# Interface replacements in a minibinder against Campylobacter UreE

The target is the urease accessory protein UreE from Campylobacter.

Target sequence: MIVNKILRNLDNFDLKDKKVDFANISNDDRVKKILRVKSNNGVEIGINVEDELKDGDILAILDDSVVAVKILPTDVLEISPKNLKEMGIIAHNIGNRHTPAIFEENLMIIEPDSLIEEFLKNQNVDFKKTKRVLKTALRHANHSH

Starting binder sequence: SPYEGEDLRYVERAGRRMKALVREGRPEDALDLLNEAVNRVNDHGNAAALEMVESVAEELAELIPEKKFPRAKSRAEEVADFIELVLKQRAQ

Here is the predicted structure of the unmutated complex.
Amino acid sequence: MIVNKILRNLDNFDLKDKKVDFANISNDDRVKKILRVKSNNGVEIGINVEDELKDGDILAILDDSVVAVKILPTDVLEISPKNLKEMGIIAHNIGNRHTPAIFEENLMIIEPDSLIEEFLKNQNVDFKKTKRVLKTALRHANHSH
Amino acid sequence: SPYEGEDLRYVERAGRRMKALVREGRPEDALDLLNEAVNRVNDHGNAAALEMVESVAEELAELIPEKKFPRAKSRAEEVADFIELVLKQRAQ
């Protein structure tokens, strides 16, 4: 099937009796305007859309199923600064390295990087390597135009 | 199709420009043109021109050095794979 627009999202769609057939999409692939994927049920899907793919985006509504995007977990470094000063120091250093970051209330999220991990260890900053389903790509949006 | 000849000439010119951009070290600009070509030709339903765009995408994938531009090379490969699916579904 060929998909050139996103219909809806599972967050605001009444499935009723339909089953969900997920197409698994990596965080790196969610910014691609043209890609080909296979759903869990084996459906071949060509996606050609302008906007970034979001978790739960509905690609097709079929008689018995809904084909939807599932954003795969991404390996990340979660940095947990103890206070605002520590957040400021770390964000400045990471910014000087041109490393993209996602910020949450008390958390900074970046791609894993061994040099940054060494820096954080030397500064006694709390961090962990984990997998997360990210709300947005870590790449800059203007590289996707 | 009323667009058949025009699209074939367009893809030929755009394809030459795309390959030139890759040789100039500007593969992301080449892939932006490639996406534009896919959208235009696919909207017209011109299967012959779409086959030419697929061939151009494959050539760009070969030309783009993986070590220097791995993401751009992946984009070119993905476009070729997408066109293959479009053509397969139209033949059914």

All structures and outcomes here are computed predictions, and none is measured at the bench.

## 1. R71Y+S74E+E78Y

The starting binder is the first reference, and it keeps that role until a mutant outranks it. On its helix 4, R71 lies against the like-charged target R139, S74 hydrogen-bonds to target K32, and E78 forms a salt bridge with K32 while touching target L35.

The mutant's predicted engagement with the target fades sharply, and no reliable pose emerges. Disturbing the polar contacts to K32 may contribute, but the replacements cannot be judged separately.

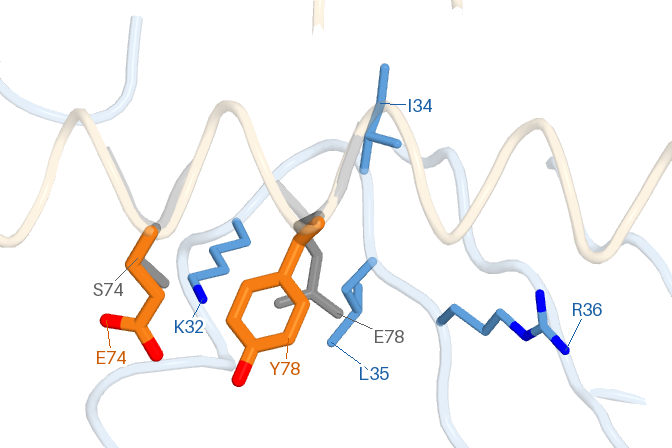
E78Y and S74E overlaid on the reference pose near target K32, I34, L35 and R36, with old side chains gray, new ones orange and target residues blue. Dashes in these pictures mark polar contacts in a single prediction; the description keeps to bonds found in a majority of the models.

## 2. D32L+R71K+L85M

Binder D32, on helix 2, has no consistent partner. On helix 4, R71 meets target R139, and L85 nestles among target strand residues I2, R36, E44 and I45.

This is predicted to be a far poorer binder than the reference. Its placement is uncertain, though flexible methionine may fill the L85 site less well than branched leucine.

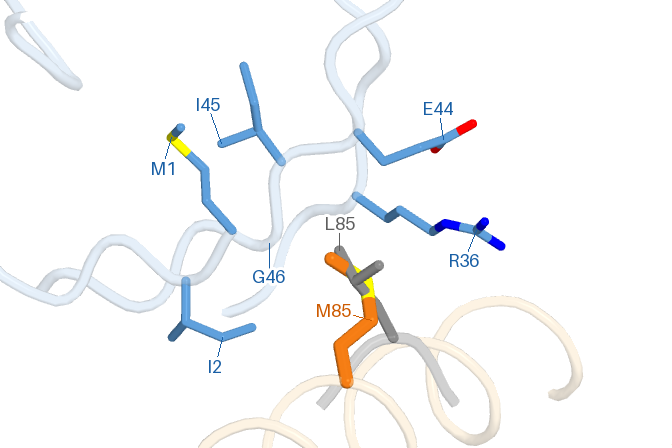
L85M among target M1, I2, R36, E44, I45 and G46.

## 3. F82L

Binder F82, on helix 4, lies across target strand residues I2, I34, G46 and N48.

For F82L, predicted binding is much lower, with no dependable pose. Target G46 has no side chain, so it probably leaves a shallow hollow that a flat ring covers and leucine does not.

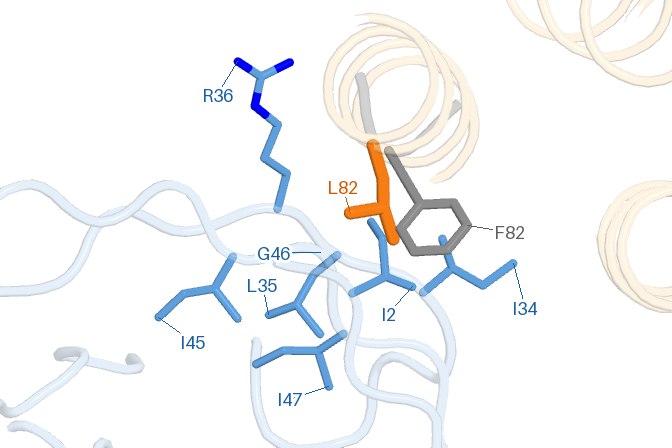
F82L overlaid on the reference pose near target I2, I34, G46 and I47.

## 4. F82Y

This replacement adds a hydroxyl to the same binder ring, which contacts target I2, I34, G46 and N48.

The F82Y mutant's modelled engagement intensifies, and it becomes the reference. Y82 keeps I34, G46 and N48, gains target I47 and leaves I2. Tyrosine seems to preserve the flat packing surface, but the contacts show no hydrogen bond from its hydroxyl to explain the gain.

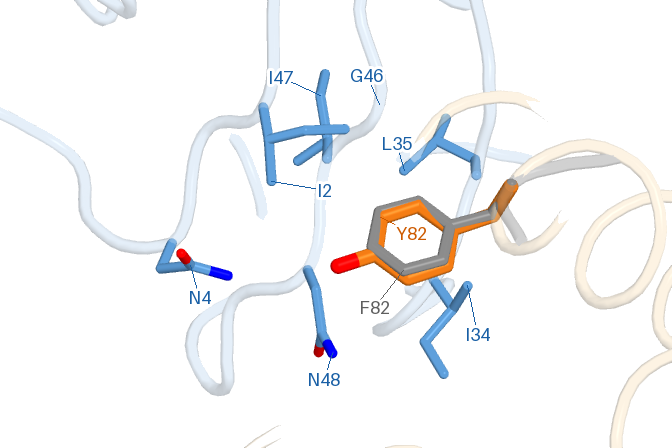
F82Y beside target I2, I34, G46, I47 and N48.

## 5. L85E

Binder L85 sits between target I2, R36, E44 and I45.

With L85E, the binder is expected to be far poorer than the reference, and it cannot be placed with confidence. Although R36 offers a positive charge, a carboxylate is probably costly to bury beside the isoleucines and acidic E44.

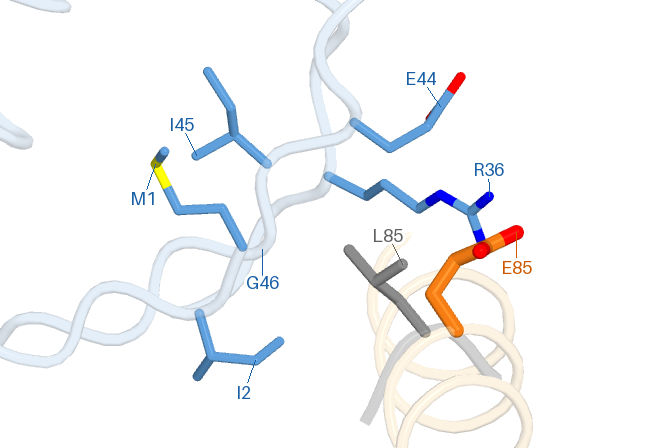
L85E overlaid on the reference pose near target I2, R36, E44 and I45.

## 6. S74W+V79I+D81E

Along binder helix 4, S74 hydrogen-bonds to target K32 and V79 touches target I34. Binder D81 rests against target R36, with a hydrogen bond involving the backbone.

Computed binding is much lower for this combination, and the new contacts are unresolved. Every replacement enlarges its side chain, so crowding is plausible.

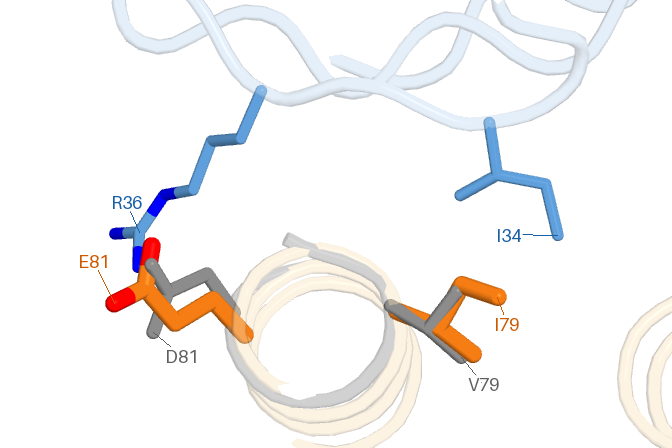
D81E and V79I beside target I34 and R36.

## 7. V79R+V86F

These helix 4 valines meet target isoleucines: V79 touches I34, and V86 touches I2.

The mutant's engagement is predicted to fall steeply, leaving no trustworthy pose. Arginine brings charge to a nonpolar contact near target K32 and K33, while phenylalanine adds bulk. Either could be responsible.

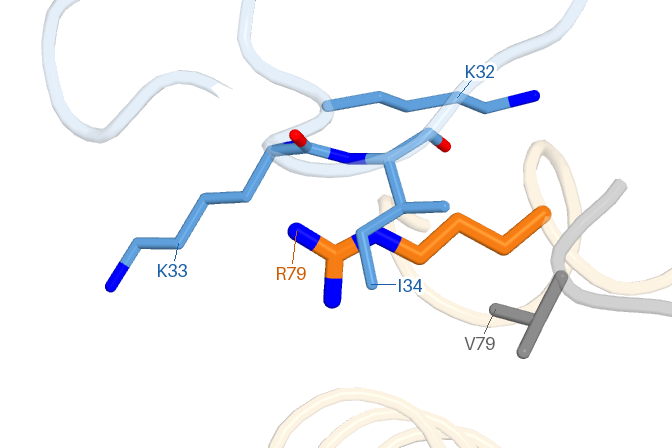
V79R overlaid on the reference pose near target K32, K33 and I34.

## 8. E84G

Binder E84, on helix 4, forms a salt bridge with target R36.

E84G gives a much poorer predicted binder than the reference. G84 makes no lasting contact with the target. The lost charge pair is a likely cause, and glycine may also loosen the helix that carries most of the interface.

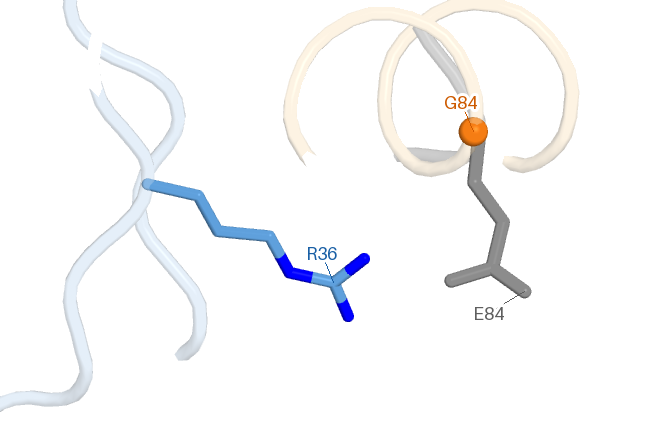
E84G beside target R36.

## 9. E78D+Y82F

Binder E78 pairs with target K32 and touches L35, close to the like-charged target D29. Binder Y82 covers target I34, G46, I47 and N48.

For E78D+Y82F, predicted binding is higher, and this mutant becomes the reference. D78 keeps the salt bridge and the same neighbours, and now also rests against K32. F82 regains target I2 while keeping I47, though binder Q89 loses a hydrogen bond to the backbone of target M1.

Only E78D now separates the reference from the start, so the advantage over the start belongs to aspartate. The shorter side chain may fit more snugly beside K32.

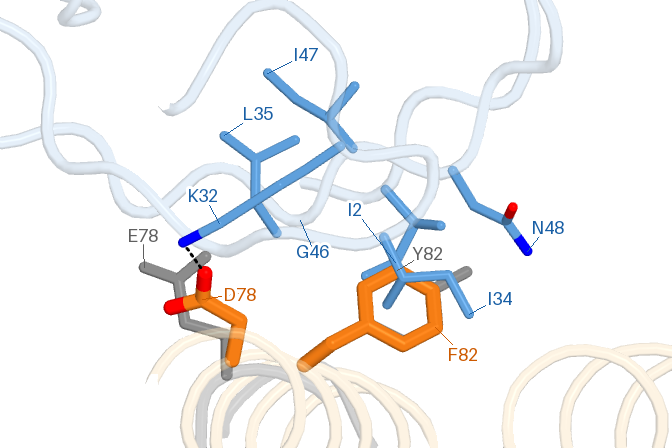
Y82F and E78D with target I2, K32, I34, L35, G46, I47 and N48.

## 10. F82E+L85W

Binder F82 covers target I2, I34, G46, I47 and N48. A helical turn away, L85 meets target I2, R36, E44 and I45.

Modelled engagement weakens greatly, and no clear arrangement is found. A charge replaces the ring on a largely nonpolar patch, and tryptophan may overfill the leucine site.

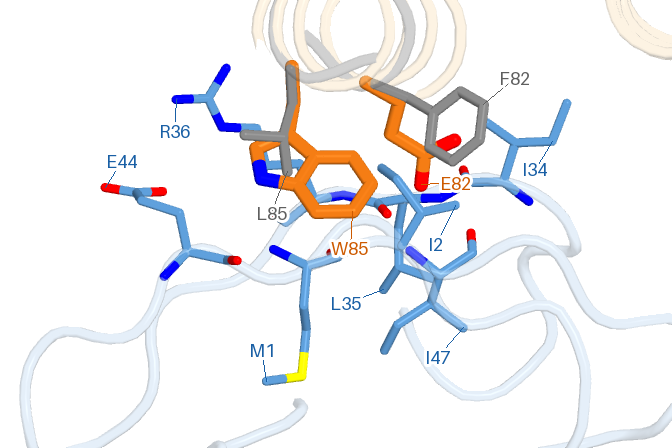
F82E and L85W overlaid on the reference pose near target I2, I34, R36, E44 and I47.

## 11. F82N+E84W+Q89W

On binder helix 4, F82 covers the patch around target G46, E84 pairs with target R36, and Q89 touches target M1.

The result is predicted to bind far more poorly than the reference, and its pose is unreliable. Losing the ring and the salt bridge fits the F82L and E84G results, while the effect of Q89W is unknown.

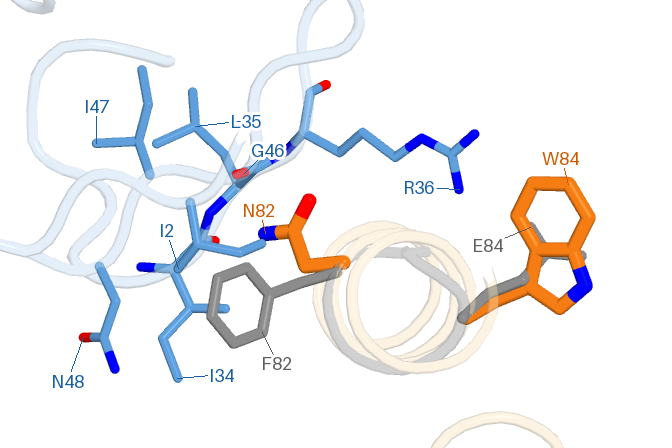
F82N and E84W overlaid on the reference pose near target I2, I34, R36 and G46.

## 12. N35H+D78L

Binder N35, on helix 2, touches target I34. Binder D78 pairs with target K32 and contacts L35.

For N35H+D78L, expected binding is much lower, with no settled placement. Leucine cannot offer K32 a polar partner, although histidine could also fit badly against I34.

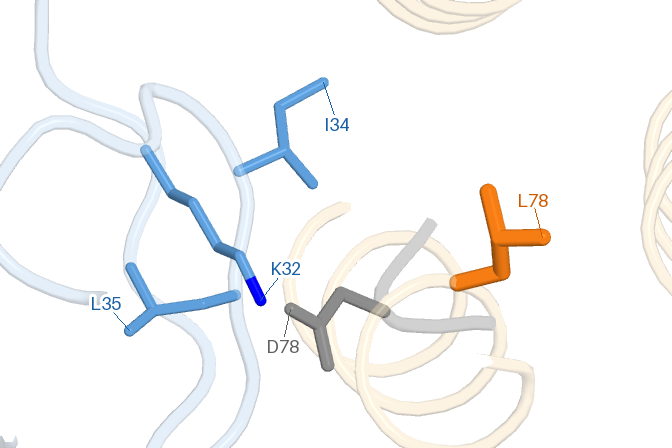
D78L overlaid on the reference pose near target K32, I34 and L35.

## 13. F82W+V86F

Binder F82 spans the target strands around G46, and it shares target I2 with binder V86.

This mutant's predicted engagement drops sharply, and its contacts cannot be assigned. Larger rings on adjacent turns may crowd the surface. V86F also appears in mutant 7 but is isolated in neither case, so its share of the loss is unclear.

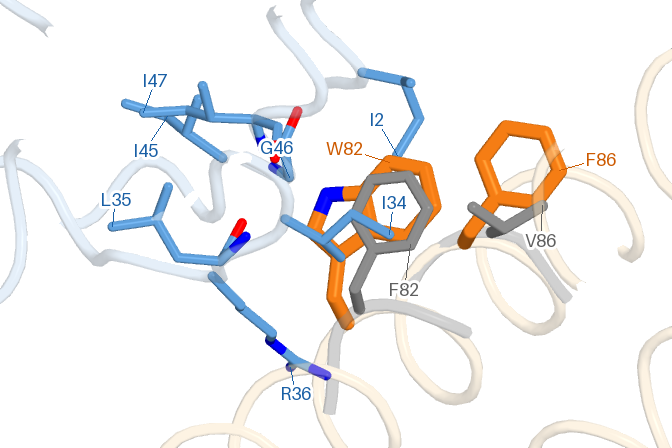
F82W and V86F overlaid on the reference pose near target I2, I34, G46 and I47.

## 14. D78V+F82Q

Binder D78 supplies the charge opposite target K32, and F82 supplies the ring beside target I34 and G46.

D78V+F82Q is computed to be a far poorer binder than the reference. No convincing pose forms, perhaps because each site receives mismatched chemistry: a nonpolar group by the lysine and a polar amide by the isoleucines.

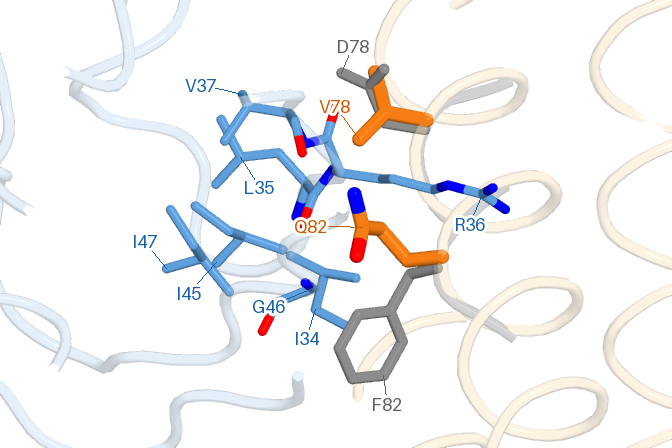
F82Q and D78V overlaid on the reference pose near target I34, L35, G46 and I47.

## 15. R75D+V86I

On binder helix 4, R75 only grazes target K32, and V86 contacts target I2.

For this pair, predicted binding is much lower. Yet D75 gains a salt bridge with K32, I86 still touches I2, and binder D78 is no longer close to the like-charged target D29. These contacts do not explain the loss, and they show that an added salt bridge need not improve a design.

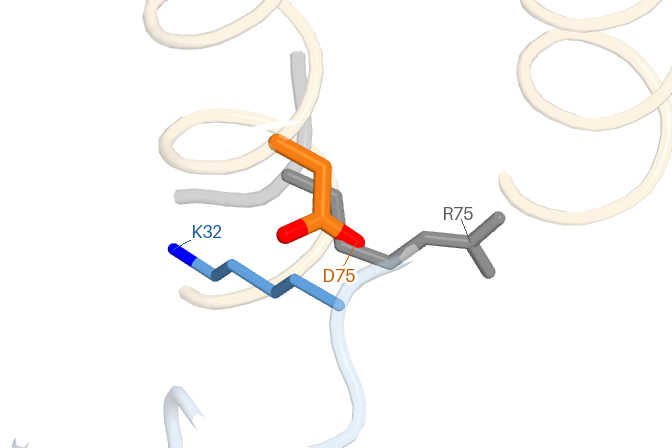
R75D beside target K32.

## 16. V38W+V79Y+E84V

Binder V38 on helix 2 and V79 on helix 4 both meet target I34, while E84 pairs with target R36.

The mutant's computed engagement falls steeply, and its position on the target is undetermined. Large rings may leave too little room for I34, and valine cannot keep the salt bridge.

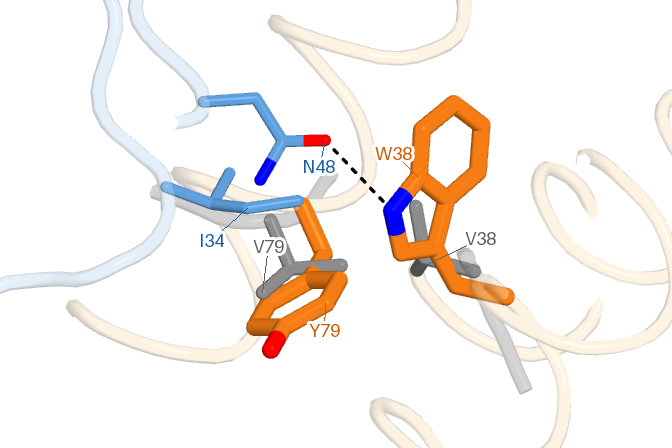
V38W and V79Y beside target I34 and N48.

## 17. D29T+D32Y+S74W

On binder helix 2, D29 has no regular partner and D32 just brushes target S144. Binder S74 hydrogen-bonds to target K32.

These replacements yield a much poorer predicted binder than the reference, without a credible pose. S74W recurs from mutant 6, which suggests, without proving, that bulk beside K32 is unwelcome.

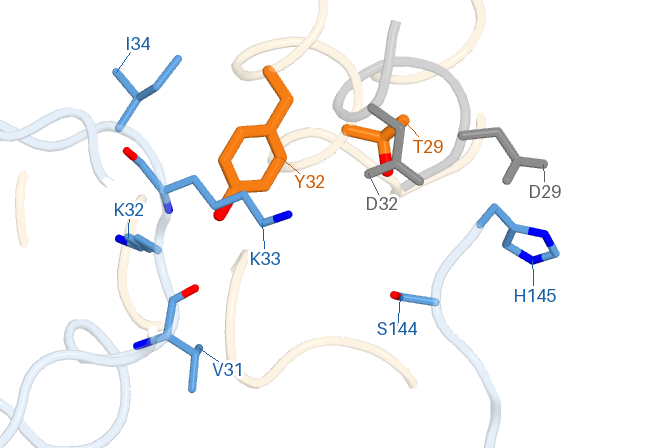
D32Y and D29T overlaid on the reference pose near target K32, K33, S144 and H145.

## 18. V38M+R71K+Q89W

Binder V38 touches target I34, and Q89 touches target M1. In the current reference, binder R71 forms a salt bridge with target D28.

Modelled binding is much lower here, and the interface is poorly defined. Lysine keeps the charge but has less reach, and the other replacements add bulk. No single cause can be picked out.

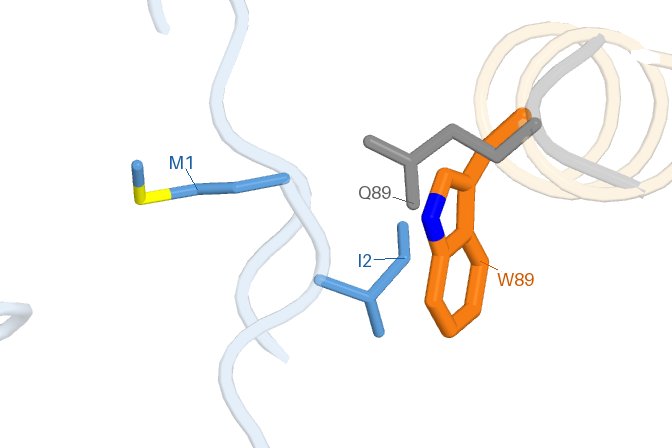
Q89W overlaid on the reference pose near target M1 and I2.

## 19. D29E+N35E+D78S

Binder D29 makes no stable contact, and N35 touches target I34. Binder D78 pairs with target K32 and meets L35, but sits near the target's own D29.

The mutant's predicted engagement intensifies, and it becomes the reference. E29 still lacks a steady partner, and E35 still touches I34. S78 hydrogen-bonds to K32 and lies against both K32 and L35. Serine may satisfy the lysine while avoiding repulsion from target D29, but the gain belongs to the replacements as a group.

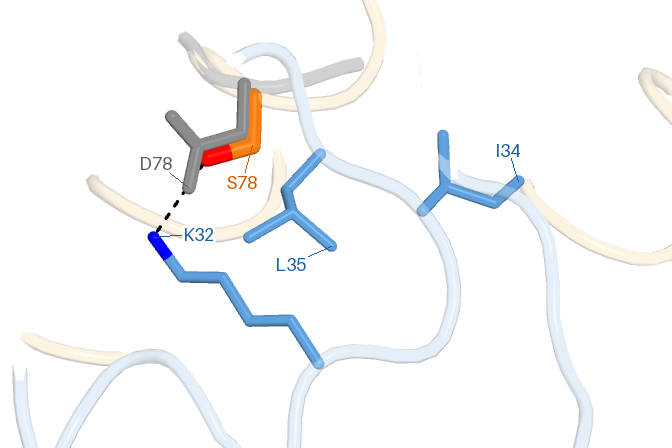
D78S beside target K32, I34 and L35.

## What this target wants from a binder

Mutant 19 is the best design overall. It differs from the start by D29E+N35E+E78S, ranks far above it, and has a confidently predicted interface.

Final binder sequence: SPYEGEDLRYVERAGRRMKALVREGRPEEALDLLEEAVNRVNDHGNAAALEMVESVAEELAELIPEKKFPRAKSRAESVADFIELVLKQRAQ

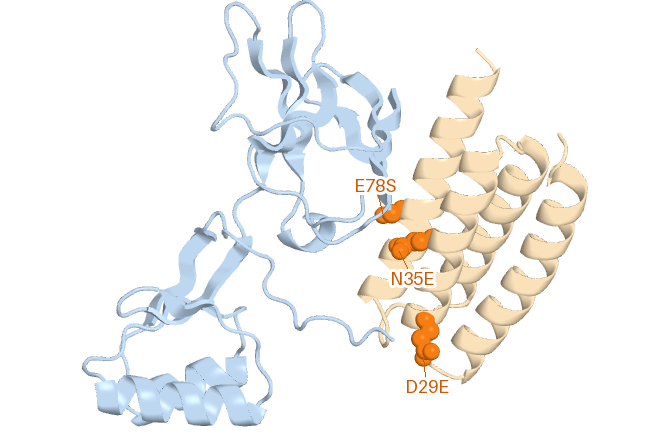
The whole final complex, with the target pale blue, the binder pale orange and side chains that differ from the start as orange spheres.

The predictions favor binder helix 4 lying across the target's strands, supported by helix 2. Single replacements give the clearest guidance. Position 82 needs a flat ring, phenylalanine or tyrosine, over target I34 and G46, where leucine falls short. Position 85 favors leucine over an acid, and position 84 favors glutamate, paired with target R36, over glycine.

At binder position 78, the predictions favor a short polar partner for target K32: aspartate, or serine alongside binder E29 and E35. Mutants with tyrosine, leucine or valine there all rank far lower, though each carries other replacements.

Evidence elsewhere is less direct. The best design keeps compact valines at 38 and 79 against target I34, and at 86 against target I2. Its polar contacts include binder N39 to target N48, S74 to target K32, D81 to target R36, and R71 to target D28 and E111, while Q89 rests on target M1. The predictions favor keeping these contacts, and avoiding extra bulk at the small contact positions or charge at 79, 82 and 85.